# A helical minibinder against ribosomal protein L16

A tyrosine on a strand of 50S ribosomal protein L16 from Candidatus Kuenenbacteria marks the site examined here. It belongs to a patch of aromatic rings and prolines, next to a helix rich in arginine. The binder is an 80-residue protein with four helices. All structures and binding outcomes are computational predictions, and none has been measured.

Target sequence: MLSPKKMKHRKWHKVAGTSGRVASRNQKISFGSAGMKAMTSGWVNAREIEAVRRVLVRFTRKGGRIWARIFPYKPITAKGGEVGMGKGKGVVDHYVASVLPGMVLFEMDGITMDKMKEAMKLGGHKLSVRTKFVTK

Starting binder sequence: GEEEEEEEDEELTEEERRQSQAFMAVIMEAFKELDREGPTSDAGRFEVILKVLEARRNEGPFEEEMIEVIQVKYEEAKAQ

This is the structural model for those sequences.
């Protein structure tokens, strides 16, 4: 670390990817007509994303489309003790999507609004962040 | 009601189950390629992911929608 100033820069403080917050959540519905939006921050892993998708797909059996607006591309390493360092051979422990309030996480289209609302409510229960239903 | 139990469906059809397995397989392959290529920028990561998705087009669920989304993210990341 270079200068004693605290930074303004960069860094390292953003290990979890959340610095202060948040601002860029202007994500709006872009692909479908309705969706779910994060109301809290967190990391969402591949299994959570698939769990949501499985809920949503039950609602689109007779037509409709689903978009997952997040993808777990950020590598997370194990740290602490010796476990992640001395023992492992896998350097990256797993990957996550870093979610901030205001981000649209999933979208749907092609079914009634009432069904989309219900799908998004049930799908949101699979995530570790709180969500809310939104429309275009 | 007491719960939001949506009746739609209690269990997945065989096709849906296959699609679920394929979806997870595509994601796991993307992780392997990200590890192998080691990109250091978001644009690089999205490019790797797009390559995996395109190679498996038509083999898993919702690849068209995933490609649409990731393509937009890639273009945005490249423009920055």
């Amino acid at each position: 670390m270079l200068s004693p100033k605290k930074m303004k820069h960069r860094k390292w403080h953003k290990v979890a990817g959340t610095s202060g917050r948040v601002a860029s959540r202007n994500q709006k519905i872009s692909f479908g007509s309705a969706g779910m939006k994060a109301m809290t921050s967190g990391w969402v892993n591949a299994r959570e994303i698939e769990a949501v998708r499985r809920v949503l797909v039950r609602f689109t059996r007779k037509g409709g489309r689903i978009w997952a607006r997040i993808f777990p591309y950020k590598p997370i390493t194990a740290k602490g003790g010796e476990v992640g360092m001395g023992k492992g051979k896998g350097v990256v422990d797993h990957y996550v999507a870093s979610v901030l309030p205001g981000m649209v996480l999933f979208e749907m289209d092609g079914i009634t609004m009432d069904k989309m609302k219900e799908a998004m409510k049930l799908g949101g229960h699979k995530l570790s962040v709180r969500t809310k239903f939104v429309t275009k | 009601g007491e719960e939001e139990e949506e009746e739609e469906d209690e269990e997945l059809t065989e096709e849906e189950r296959r699609q679920s397995q394929a979806f997870m397989a595509v994601i796991m392959e993307a992780f392997k390629e990200l590890d192998r290529e080691g990109p250091t920028s978001d644009a690089g990561r999205f490019e790797v992911i797009l390559k995996v998705l395109e190679a498996r087009r038509n083999e898993g669920p919702f690849e068209e929608e995933m490609i649409e989304v990731i393509q937009v993210k890639y273009e945005e990341a490249k423009a920055q």

The tyrosine is target Y73. In the starting model, binder helix 3 gathers around it, while helix 2 runs from the target's R54 and E50 to its F71 and Y95. Helix 4 lies along the target strand carrying R65 and W67, and the end of helix 1 approaches target R61. Each trial mutates the running best, initially the starting binder, and is compared with it. Mutations always refer to the binder.

## 1. E16W

Bearing the E16W substitution, the binder is predicted to bind the target far less strongly. E16, on helix 2, rests against target R61 and forms a salt bridge with it. Tryptophan has no charge to offer and lies against target R53 instead.

The binder shifts. Its D9 and R17 find salt bridges with target R61 and E50, respectively, but the hydrogen bonds from its E11 and S20 to those same residues disappear. The new pairings apparently cannot make up for the original arrangement, and E16 stays.

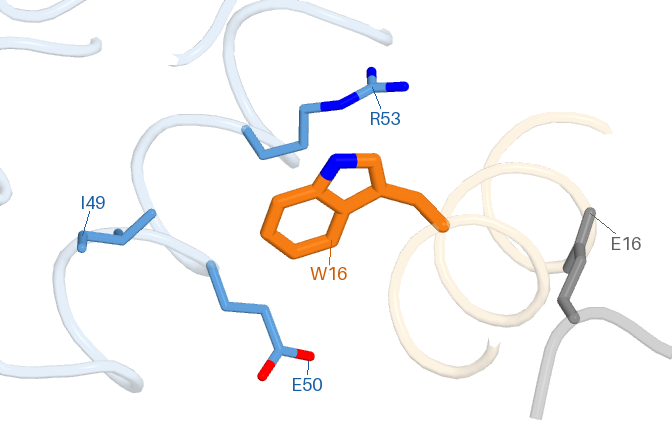
E16W near target I49, E50 and R53, with the old binder laid onto the new pose, the old side chain in gray, the new one in orange and target residues in blue. Each close-up shows one of several predicted models, with close polar atoms joined by dashes; the discussion ignores those that don't recur across predictions.

## 2. I70Y

The I70Y change hurts predicted binding. Binder I70, on helix 4, touches the ring of target F71. Tyrosine preserves that contact and adds a hydrogen bond to the F71 backbone, but binder D42 loses its packing against target Y73. Accommodating the larger ring may cost more elsewhere than the hydrogen bond returns. The mutation is dropped.

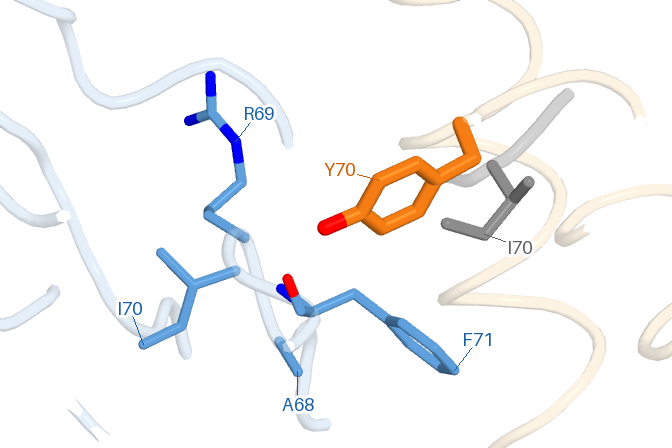
I70Y beside target A68, R69, I70 and F71.

## 3. F46S

F46S is evaluated for its effect on binding, and the prediction is strongly unfavorable. F46, on helix 3, lies against target Y73. With serine there, the binder cannot be placed reliably on the target, so its new contacts are unknown. A small hydroxyl side chain is plausibly a poor replacement for the broad nonpolar face that covers the tyrosine. F46 is retained.

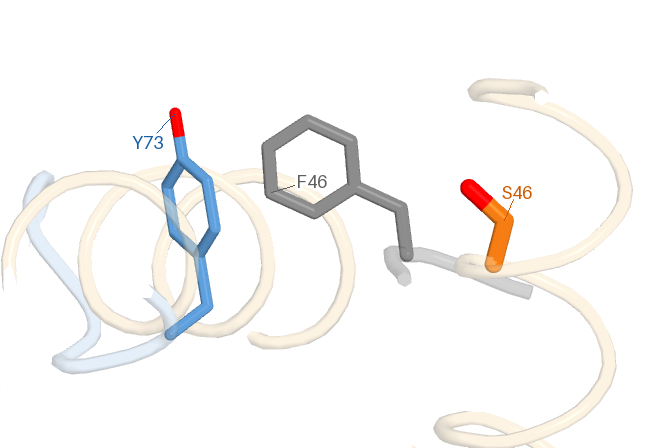
F46S and target Y73, with the variant laid onto the earlier design's pose.

## 4. L34S

With L34S, the binder is expected to bind much more weakly. L34 reaches from helix 2 to target Y73 and Y95, whereas serine makes no lasting contact with the target. As the binder moves, its M28 meets target Y95, its S20 trades a hydrogen bond with target E50 for one with R53, and its F23 leaves target I49 and E50. The tyrosines seem to need a nonpolar side chain long enough to span them. The running best is unchanged.

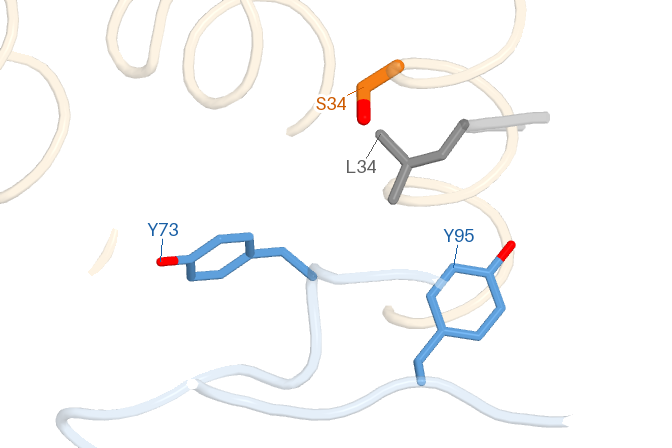
L34S with target Y73 and Y95.

## 5. E6N

The E6N change is about neutral for computed binding. Neither glutamate nor asparagine at this helix 1 position holds a steady contact with the target, which probably explains why removing the charge matters so little. The mutation is not carried forward.

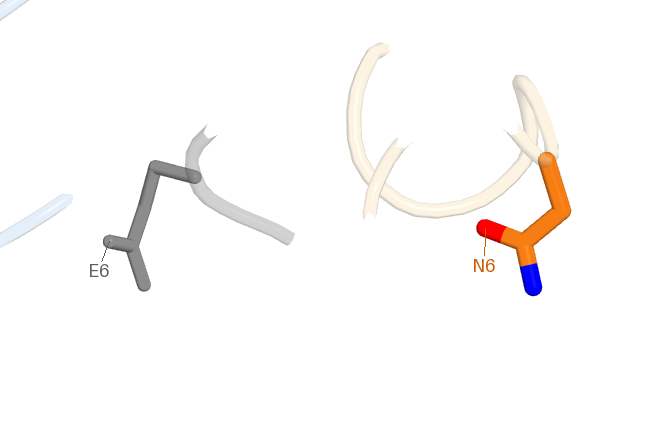
E6N, with the old binder laid onto the new pose and no target residue close enough to draw.

## 6. D9F

For D9F, the predicted effect on binding is favorable. D9, on helix 1, only grazes target R61, and the phenylalanine that replaces it has no consistent partner on the target. The contacts therefore do not explain the gain. Aspartate is a poor helix former, so an effect on the binder's own structure is possible, though unproven. The D9F variant becomes the running best.

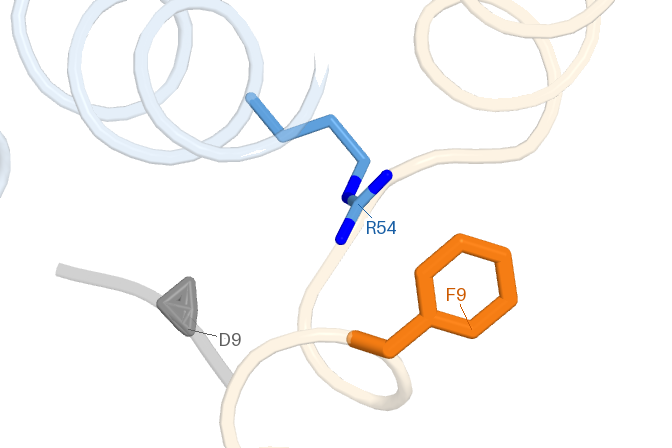
D9F and target R54, with the old binder superposed on the new pose.

## 7. F23L

Bearing F23L, the binder is predicted to bind far less strongly. F23, on helix 2, spreads its ring across I49, E50 and R53 of the target helix. Even charged residues offer such a ring nonpolar surface along their carbon stems.

Leucine merely brushes target R53. The pose changes, separating binder S20 from target R54, binder I27 from target A46, and binder A30 from target F71. Hydrophobicity alone appears insufficient here, and the ring's reach and flat shape probably matter. F23 stays.

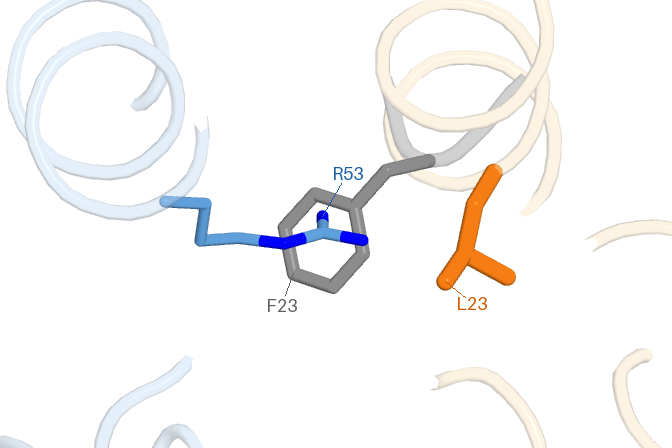
F23L beside target R53, with the old binder laid onto the new pose.

## 8. E8D+A30S+T40K

The E8D+A30S+T40K combination hurts modelled binding. On helix 1, shortening E8 removes a glancing contact with target R58. On helix 2, serine at position 30 touches target F71 as alanine does. Loop position 40 has no steady target contact before or after.

Elsewhere, binder S20 and M24 lose their packing against target R54 and A46, respectively. A looser fit of helix 2 could account for the decline, but no single mutation can be blamed. None is kept.

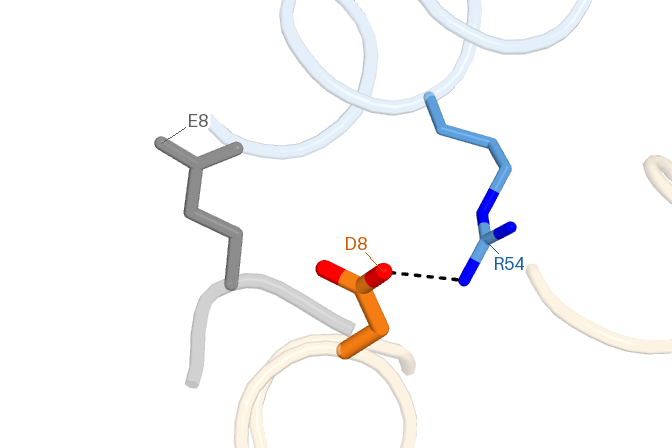
E8D and target R54, with the old binder superposed on the new pose.

## 9. F46A

When F46A is evaluated, the computed effect on binding is strongly unfavorable. Alanine loses the contact that F46 makes with target Y73. Binder I49 now touches that tyrosine and binder V72 meets target F31, but binder D42, S20 and I27 lose their packing against target Y73, R54 and A46, respectively.

Alanine is nonpolar and suits a helix, yet it too fares far worse than phenylalanine. Taken with the serine result, this points to the missing bulk of the ring as the likely cause. The running best keeps F46.

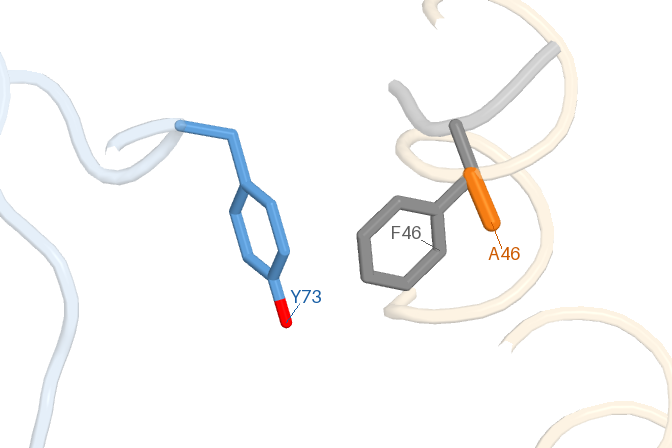
F46A beside target Y73.

## 10. Q19E+F23L+R45H

Carrying Q19E+F23L+R45H, the binder is expected to bind much less strongly. On helix 2, Q19 skims target R53, and glutamate adds only a faint contact with target V57. L23 again gives up the packing of phenylalanine. On helix 3, R45 lies against target Y73, whereas histidine hydrogen-bonds to that residue's backbone and touches target P75 and M85.

The binder shifts and picks up other contacts, including one from its F46 to target M85, but its E68 loses both the salt bridge to target R65 and the hydrogen bond to target W67. F23L is damaging enough alone to be a sufficient explanation, leaving the effects of its companions unresolved. The set is discarded.

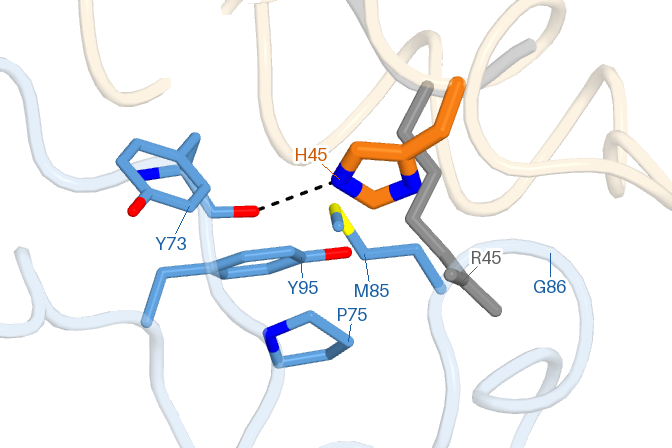
R45H among target Y73, P75, M85, G86 and Y95, with the old binder laid onto the new pose.

## 11. E65A

The E65A change leaves predicted binding about the same. Binder E65, on helix 4, lies along target R65, I66 and W67 and forms a salt bridge with the arginine. Alanine keeps only the W67 contact. Binder F62 gains contacts with target R53 and A68, while binder S20 and M24 lose some packing.

The salt bridge may be worth little, as is common where water competes for the charges, or F62 may compensate. The mutation is not adopted.

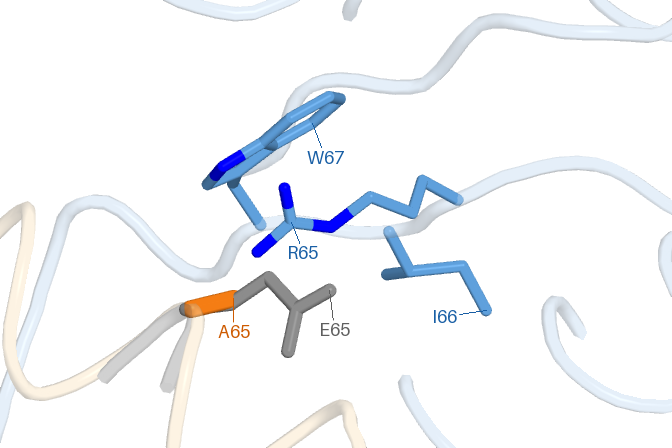
E65A with target R65, I66 and W67.

## 12. E11L+F31Q+L34M

E11L+F31Q+L34M is evaluated as a set, and the predicted effect on binding is favorable. On helix 1, position 11 keeps its backbone hydrogen bond to target R61. On helix 2, binder F31 touches target A46, P72 and Y95. Glutamine gives up A46, stays against Y95 and hydrogen-bonds to the backbone of P72. L34, which in the running best touches only target Y95, becomes a methionine that also reaches target Y73.

Binder M24 and I27 gain contacts with target R47 and P72, respectively. An amide that satisfies a backbone carbonyl and a flexible nonpolar chain that spans the tyrosines could both help, but their contributions cannot be separated. All three mutations join D9F in the running best.

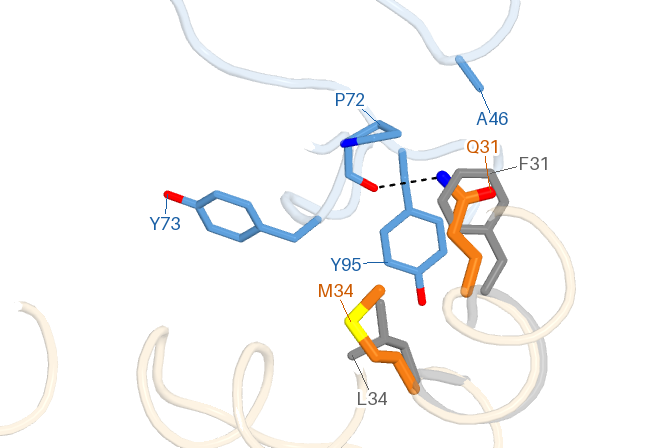
F31Q+L34M with target A46, P72, Y73 and Y95.

## 13. E5D

Bearing E5D, the binder is predicted to bind with roughly unchanged strength. In the running best, E5 on helix 1 rests against target R54 and forms a salt bridge with it. The shorter aspartate pairs with target K126 instead, and binder F9 settles against R54. This basic region seems to accept either arrangement. E5 is retained.

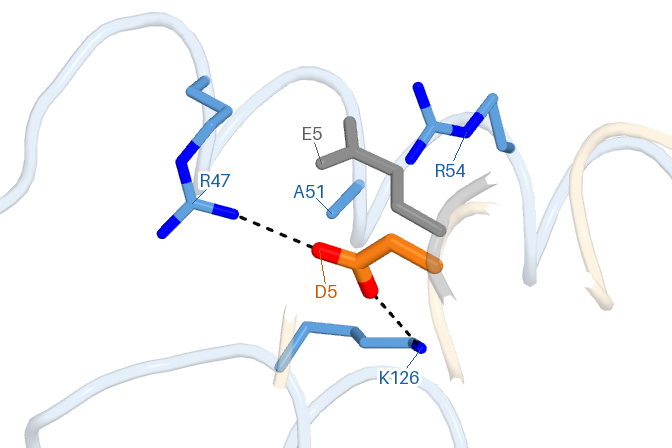
E5D near target R47, A51, R54 and K126.

## 14. V72L

The V72L change is essentially neutral for modelled binding. V72, on helix 4, only just reaches target F31, and the longer leucine makes fuller contact. Binder F62 also meets target R53, while binder I27 parts from target A46. These gains and losses may offset one another, and the running best stands.

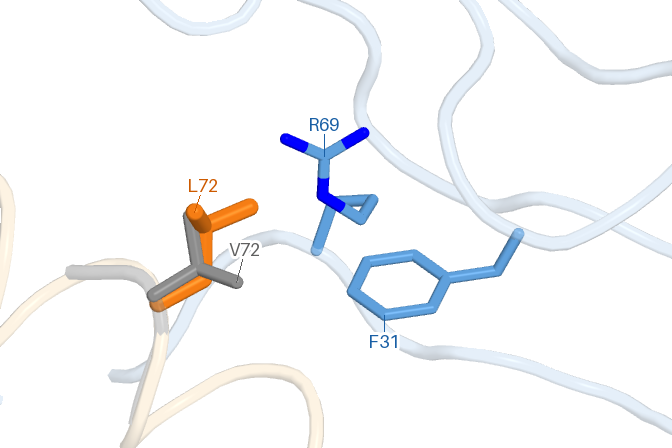
V72L with target F31 and R69.

## 15. E5D+A30S+V72L

For E5D+A30S+V72L, the computed effect on binding is about neutral. D5 loses the salt bridge to target R54 and this time finds no steady partner. S30 preserves the contact with target F71, and L72 again rests on target F31. Binder F9 and F62 gain contacts with target R54 and R53, respectively.

In this combination, a salt bridge at position 5 appears dispensable and serine at position 30 is tolerated, which cautions against blaming A30S alone for trial 8. The set is not carried forward.

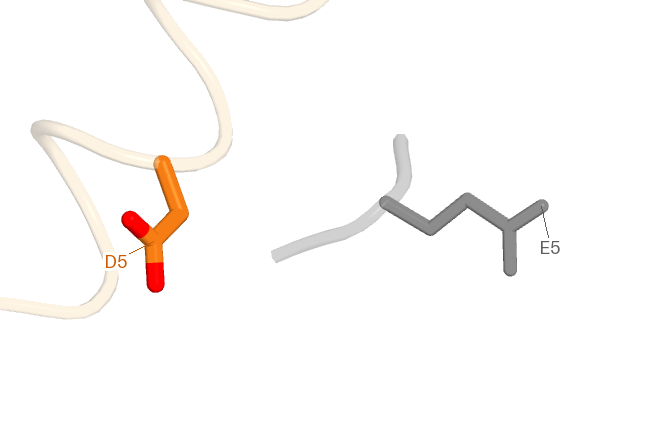
E5D, with the old binder superposed on the new pose and no target residue near enough to show.

## 16. D42N

With the D42N substitution, the binder is predicted to bind far less strongly. D42, early in helix 3, lies against target Y73, and in the starting model it also hydrogen-bonds to it. Asparagine is nearly the same size but holds no steady contact. The binder moves, and its M24, I27 and A30 come away from target R47, A46 and F71, respectively.

The carboxylate may be the better partner for the tyrosine, or its negative charge may stabilize the start of the helix. The contacts do not distinguish these possibilities. D42 stays.

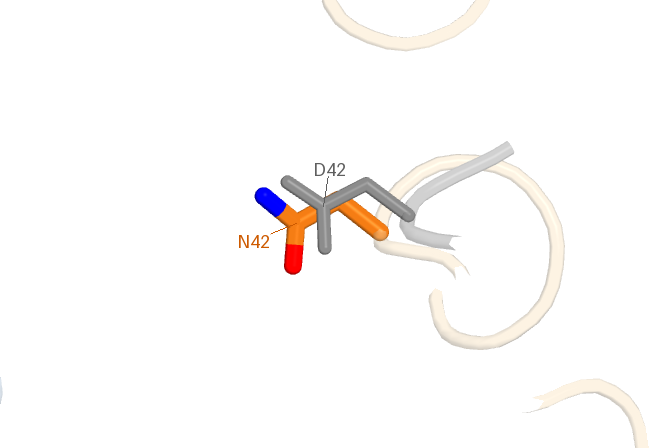
D42N, with the old binder laid onto the new pose and no target residue close enough to draw.

## What this target wants from a binder

The overall best design is the one from trial 12, carrying D9F+E11L+F31Q+L34M. It is predicted to bind better than the starting binder, and its interface is modelled with confidence.

Final binder sequence: GEEEEEEEFELLTEEERRQSQAFMAVIMEAQKEMDREGPTSDAGRFEVILKVLEARRNEGPFEEEMIEVIQVKYEEAKAQ

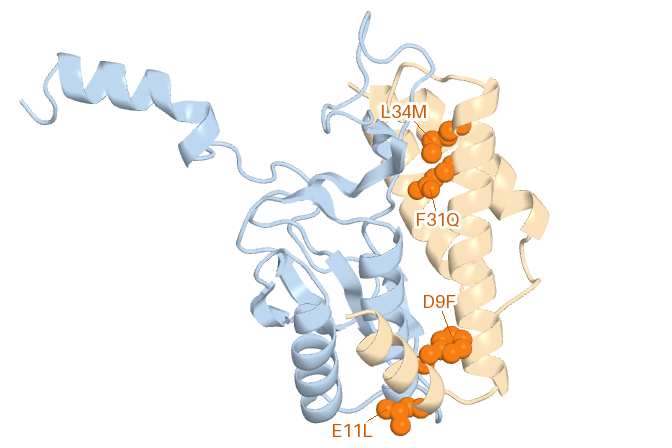
The whole final complex, with the target in pale blue, the binder in pale orange and the side chains that differ from the start as orange spheres.

The predictions favor a binder that closely surrounds target Y73, with an aromatic ring at binder position 46, aspartate at 42 and a long nonpolar side chain at 34 that also reaches target Y95. Methionine at 34 and a hydrogen-bonding glutamine at 31 are favored as part of a set with leucine at 11. Along the target's arginine-rich helix, the models prefer phenylalanine at binder position 23, with glutamate at 16 to pair with target R61 just beyond it. They also prefer phenylalanine to aspartate at position 9, for reasons the contacts leave open.

Binder positions 5, 6, 65 and 72 tolerate the replacements tried, with no predicted gain. The predictions argue against small side chains at 34 or 46, leucine at 23, tryptophan at 16, asparagine at 42 and, less strongly, tyrosine at 70. Several of these changes shift the whole binder, so a new local contact needs to be weighed against what happens across the rest of the interface.